User: How does a helical binder grip a surface that is mostly acidic, with scattered lysines and a few hydrophobic patches? The target is the nucleotide exchange factor GrpE from a Verrucomicrobiales bacterium.

Target sequence: METTDKISQMRAHLEQFKEMQHRAKIRLERLAELSMEIEDKLREKDFADRVSELFGIAANFEEKIDNLIFDYEIERNRIQNEGA

Starting minibinder: DEDEDEDEDEEYRRRRRRHIRRRIREYLRILAVLFPAFLFRVGELLEAIAEGGESEEEVEERVERIERLVRRYRRLAAKLLKKIRKLLEELAEA

Predicted structure:
Amino acid sequence: METTDKISQMRAHLEQFKEMQHRAKIRLERLAELSMEIEDKLREKDFADRVSELFGIAANFEEKIDNLIFDYEIERNRIQNEGA
Amino acid sequence: DEDEDEDEDEEYRRRRRRHIRRRIREYLRILAVLFPAFLFRVGELLEAIAEGGESEEEVEERVERIERLVRRYRRLAAKLLKKIRKLLEELAEA
């Protein structure tokens, strides 16, 4: 695979990762709102607890994809500089 | 060679510090969205109590709902604050 093709594919992957990260941040907000709504309006504490667990999972996902994006950009830059 | 390695290390550390600060701001923005939603729900319950006309038992039920919302919000906020704390520790070391 040509270095230019690899860098191009890595940029495309980064766009996908960044979109996933953006959606994960929105999901955090919605899960928190749902957790509070389910507990208070529906009085379903156990389901509200499960939604709060999903909030925690989504927060961990967002953190991990952020780390991936950061490392992936560094690796792409390293490959690009070697090709120069 | 030594100068180039030092420059790359310095650039990596600067980039990492900027990134950590951005992340902290992002978590703070999410917390800023969560807090008004929490306050609105508590405010509705407090207004209902203040209007009066409810039995002691009905008022106590609304107080219990407020207490549950406070605990729920604390748990949600704590998950984000834990990540902020970790980032602050990383920033101090960077």

Expert: It has to complement the charges while covering exposed nonpolar groups, such as the target's Phe55 and Phe70. All structures and binding effects here are computed predictions, not experimental findings. Substitutions are always in the binder, and each step is compared with the parent sequence, the best design so far.

User: Arg41 rests on the target's Met36 and Glu37, near its Lys41. Lys83 touches target Ala59, hydrogen-bonds to Asn60 and pairs with Glu63. What do Arg41Tyr and Lys83Arg do?

Expert: Predicted binding is reduced. Tyr41 adds packing against Lys41, while Arg83 keeps the salt bridge but loses Asn60. That loss may outweigh the relief of charge repulsion, though the effects cannot be separated.

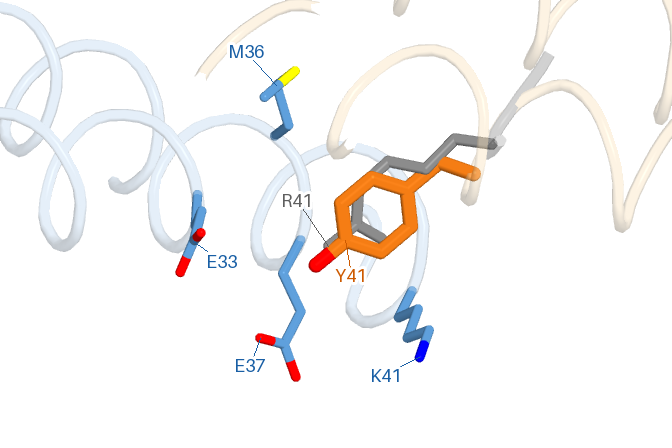
Arg41Tyr beside target Met36, Glu37 and Lys41, with the old side chain gray, the new one orange and target residues blue. The close-ups each come from a single predicted structure, whose polar contacts are dashed; a bond that most other predictions lack is treated as absent in the text.

User: Tyr12 lies against the target's Phe70 and Ile74. What about Tyr12Asn with Lys83Gln?

Expert: The pair is strongly disfavored by the calculation, which finds no reliable binding arrangement. Losing either the aromatic ring or the positive charge could be responsible.

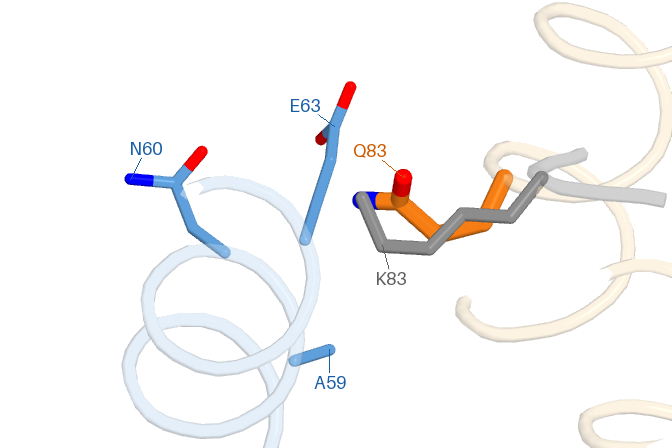
Lys83Gln with target Ala59, Asn60 and Glu63.

User: And Lys83Glu alone, at that same contact with Glu63?

Expert: It is far inferior by the score, again without a trustworthy placement. A carboxylate facing Glu63 probably turns attraction into repulsion.

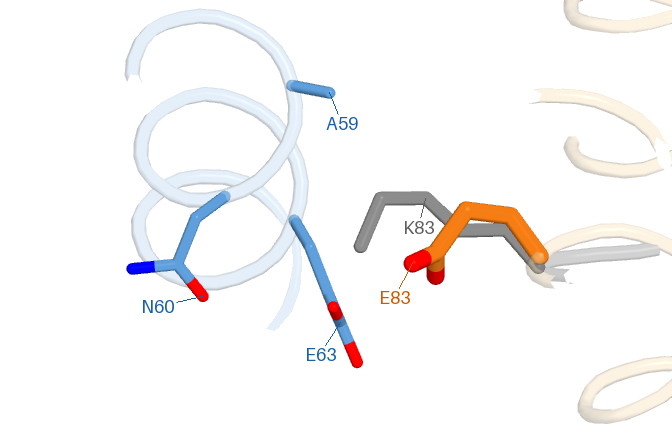
Lys83Glu near target Asn60 and Glu63.

User: Arg68 only grazes the target's Glu39. Does Arg68Lys matter?

Expert: The modelled interface improves, and this becomes the parent sequence. Lys68 is just as peripheral, while binder Ile30 gains packing on target Lys25. The local contacts do not explain the gain.

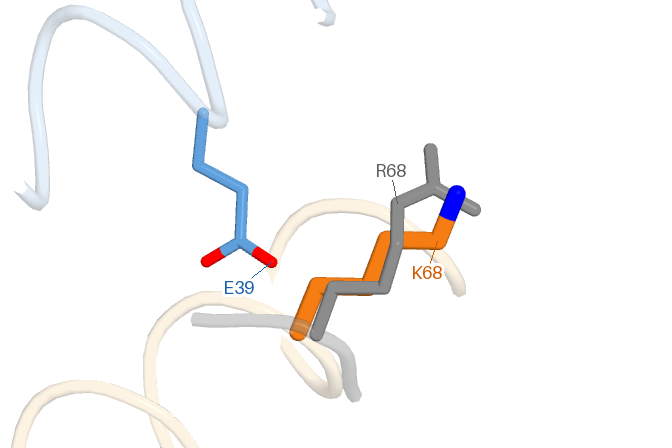
Arg68Lys beside target Glu39.

User: Arg23 pairs with the target's Glu62 and Asp66 but sits near its Lys25. Ala37 hardly reaches target Glu33. How do Arg23Gln and Ala37Lys fare?

Expert: This design is expected to be a stronger binder, so both carry forward. Gln23 hydrogen-bonds to Glu62 and lies against Asp66, and Lys37 forms a salt bridge with Glu33. Less repulsion from Lys25 and the new ion pair may each help.

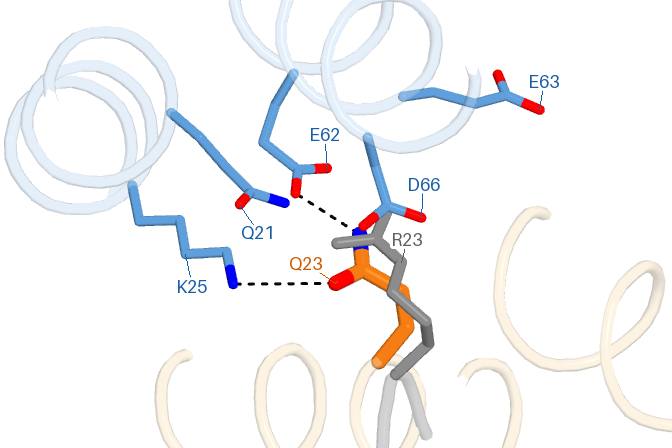
Arg23Gln among target Lys25, Glu62 and Asp66.

User: With those contacts to Glu62, Asp66 and Glu33 in place, what follows from Gln23Asn and Lys37Arg?

Expert: Predicted binding is sharply reduced. Arg37 retains Glu33, while Asn23 bonds to Asp66 instead of Glu62. The shorter amide may lack reach, but neither substitution is tested alone.

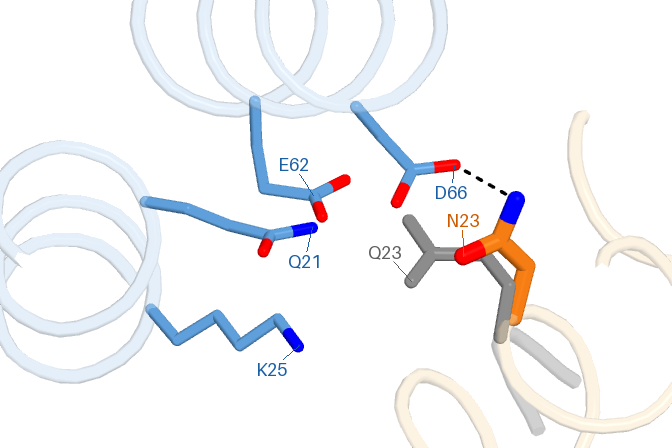
Gln23Asn with target Glu62 and Asp66.

User: Leu45 brushes the target's Asp40, and Lys79 leans on its Phe55. What happens with Leu45His and Lys79Ile?

Expert: The result is superior by the score and becomes the parent sequence. His45 packs against Asp40 and hydrogen-bonds to it, and Ile79 stays on Phe55. Plausibly both suit their partners better, one polar beside an acid, the other nonpolar beside a ring.

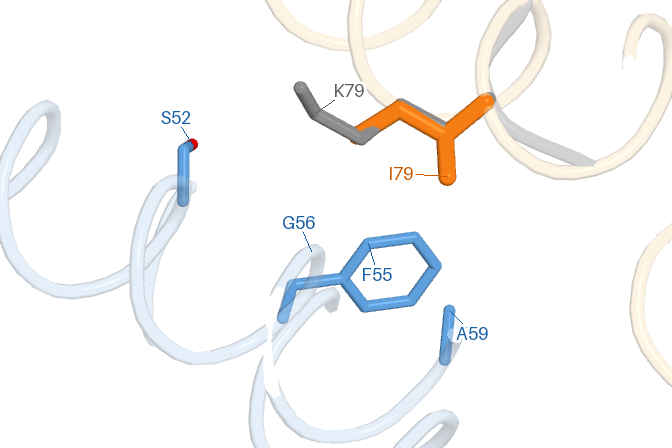
Lys79Ile next to target Phe55.

User: Tyr27 hydrogen-bonds to the target's Glu62. Arg72 pairs with its Glu39 and Asp49, and bonds to Ser52 and the Ala48 backbone. What about Tyr27Trp with Arg72Tyr?

Expert: The modelled interface deteriorates badly. Trp27 touches target Leu28, Ala59 and Glu62, but without the hydrogen bond. Tyr72 bonds to Asp49 yet cannot form salt bridges. The added ring surface apparently fails to replace this polar network.

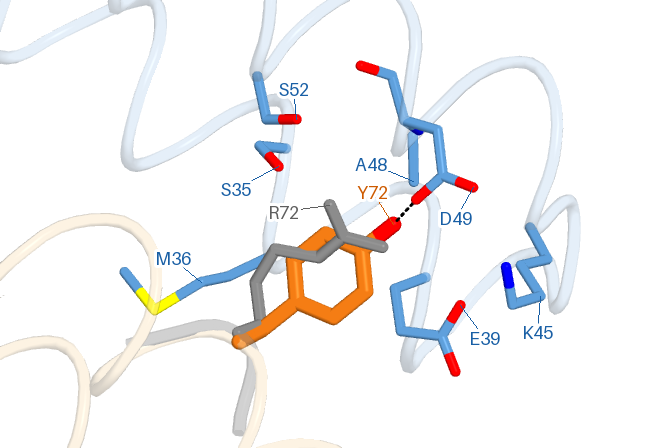
Arg72Tyr amid target Glu39, Ala48, Asp49 and Ser52.

User: Glu26 forms a salt bridge with the target's Lys25. How does Glu26Phe compare?

Expert: It is expected to be a weaker binder. The ring contacts target Lys25, Leu28 and Glu62, but the ion pair is gone and binder Ile30 loses Lys25. Charge pairing seems more useful here than bulk.

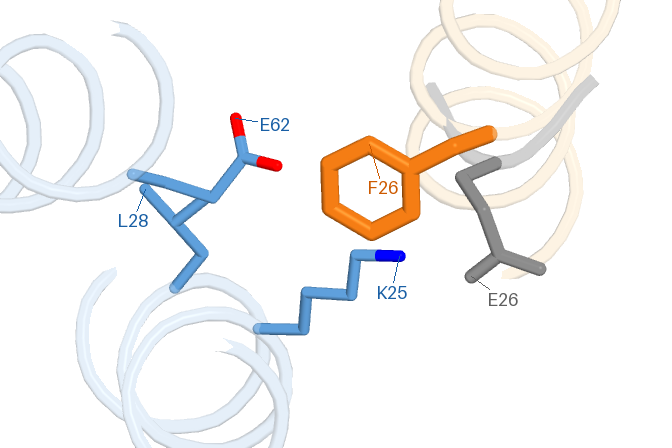
Glu26Phe beside target Lys25, Leu28 and Glu62.

User: Tyr27 still holds Glu62, and binder Arg29 pairs with target Glu29. What do Tyr27Ser and Arg29Lys bring?

Expert: The calculation disfavors them. Neither new residue keeps a stable contact, and binder Gln23 also lets go of Glu62. Both side chains may be too short, although their shares are unknown.

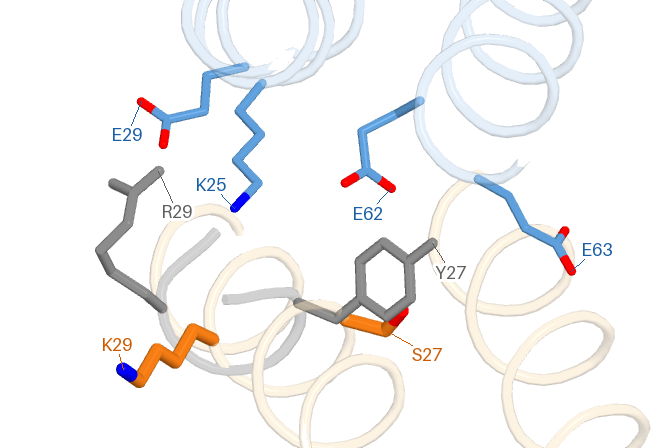
Tyr27Ser and Arg29Lys with target Glu29 and Glu62.

User: Leu80 sits on the target's Phe55, and Lys86 pairs with its Glu63. And Leu80Tyr with Lys86Met?

Expert: Predicted binding is essentially unchanged, so the parent sequence stays. Tyr80 extends to target Ala59, while Met86 makes no lasting contact. Either the effects cancel or both are small.

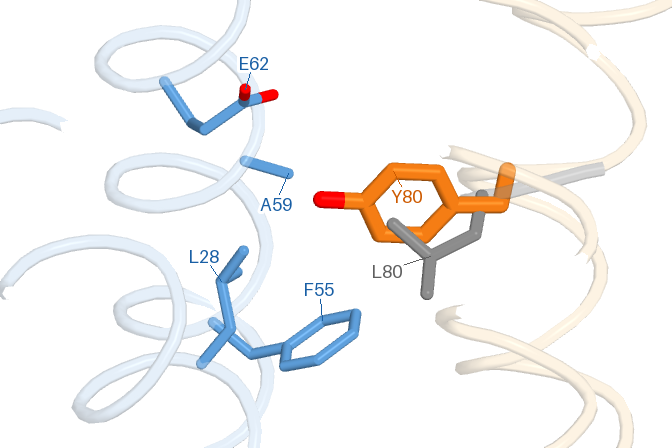
Leu80Tyr near target Phe55 and Ala59.

User: Leu76 nestles against the target's Ala32, Ser52 and Phe55. What does Leu76Phe do?

Expert: It is about level by the score and is not kept. Phe76 retains those partners and adds target Ser35, suggesting room for a ring but little reward.

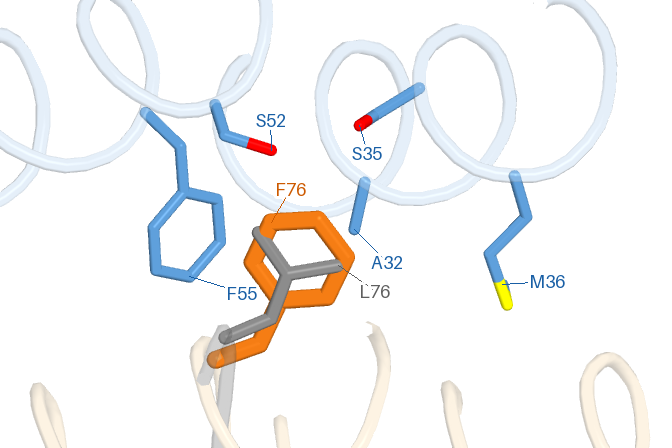
Leu76Phe among target Ala32, Ser35, Ser52 and Phe55.

User: Arg16 lies against the target's Phe70. What about Arg16Leu?

Expert: The modelled interface neither improves nor deteriorates appreciably, and Arg16 stays. Leucine also covers Phe70, so this contact probably needs no charge.

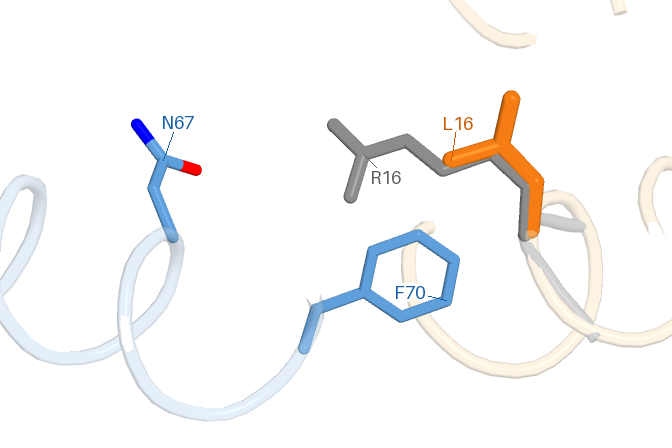
Arg16Leu beside target Phe70.

User: Lys37 pairs with target Glu33, and Lys83 with Glu63. How do Lys37Asn and Lys83Trp fare?

Expert: A much weaker binder is expected. Asn37 hydrogen-bonds to Glu33 and touches target Met36, while Trp83 merely rests on Asn60 and Glu63. Both salt bridges vanish, as does binder Lys86's link to Glu63, which likely explains the drop.

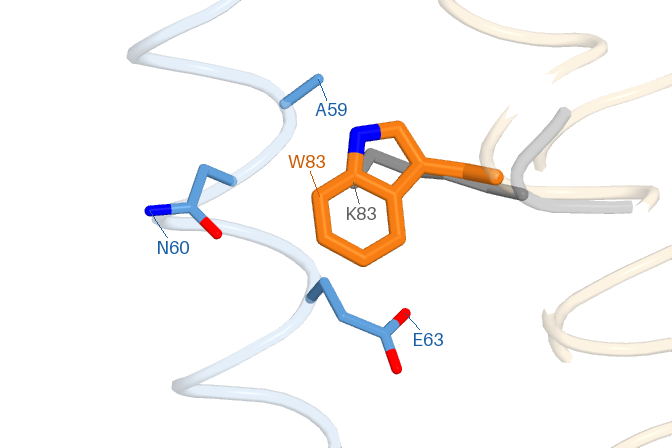
Lys83Trp with target Asn60 and Glu63.

User: Arg15 now skims the target's Phe70, Ile74 and Asn77, and Leu80 remains on Phe55. What about Arg15Lys with Leu80Tyr?

Expert: The calculation has no real preference, and neither is adopted. Lys15 settles on Phe70 and Tyr80 again reaches Ala59, but binder Gln23 trades its Glu62 bond for Asp66. Gains and losses may balance.

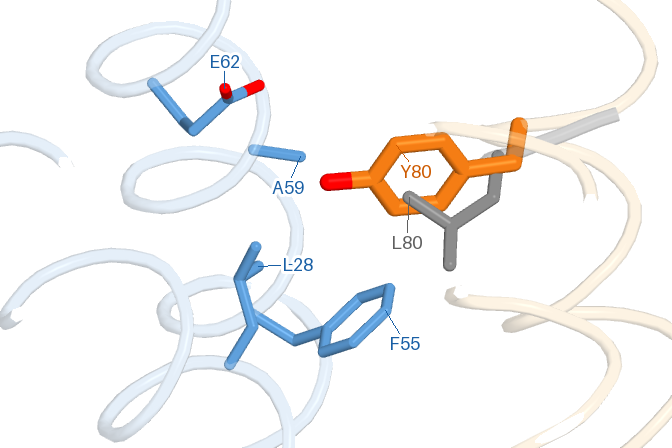
Leu80Tyr alongside target Phe55 and Ala59.

User: In the parent sequence, Gln23 bonds to Glu62 and touches Asp66. What does Gln23Tyr do?

Expert: It is inferior by the score. Tyr23 keeps both contacts, but binder His19 and Glu26 lose packing on target Asp66 and Lys25, respectively. The ring may crowd its neighbors.

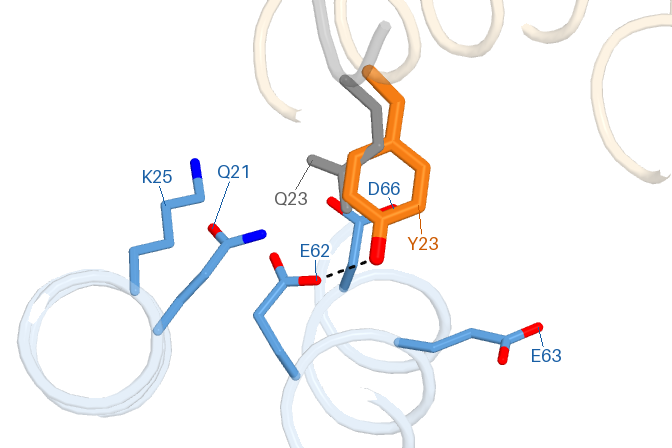
Gln23Tyr among target Lys25, Glu62 and Asp66.

User: Which design is best overall?

Expert: The one carrying Arg23Gln, Ala37Lys, Leu45His, Arg68Lys and Lys79Ile. It is far superior to the start by the score, with a confidently modelled interface.

Final sequence: DEDEDEDEDEEYRRRRRRHIRRQIREYLRILAVLFPKFLFRVGEHLEAIAEGGESEEEVEERVERIEKLVRRYRRLAAILLKKIRKLLEELAEA

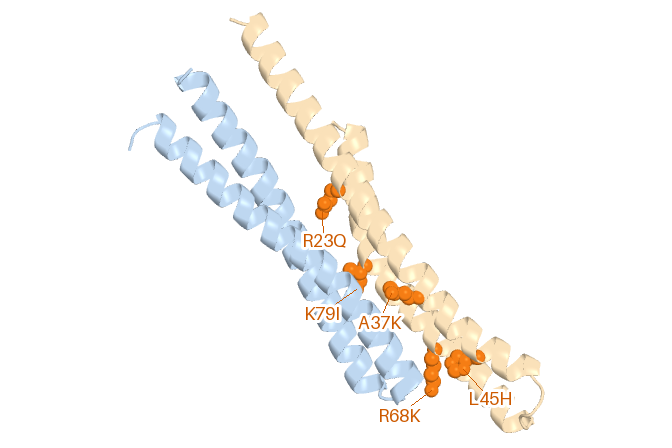
The final complex, with the target pale blue, the binder pale orange and the substituted side chains as orange spheres.

User: What does this target want from a binder?

Expert: The predictions favor positive side chains facing its acids: binder Lys83 at Glu63, Arg72 between Glu39 and Asp49, and Lys37 at Glu33. Near the target's Lys25, they prefer an acid at binder position 26 and neutral glutamine at 23. Binder Tyr27 and His45 supply hydrogen bonds to Glu62 and Asp40, and lysine outperforms arginine at 68 for unclear reasons.

Nonpolar contact comes from binder Tyr12 on target Phe70 and Ile74, and from binder Leu76, Ile79 and Leu80 on Phe55. Larger rings at 76 and 80 bring no clear predicted gain.

The calculations argue against an acid at 83, a ring at 23 or 26, and generally against trading salt bridges for bulk. Those warnings rest partly on single substitutions, whereas the preferences at 12, 27, 37, 45, 72 and 79 come from paired ones and are less certain.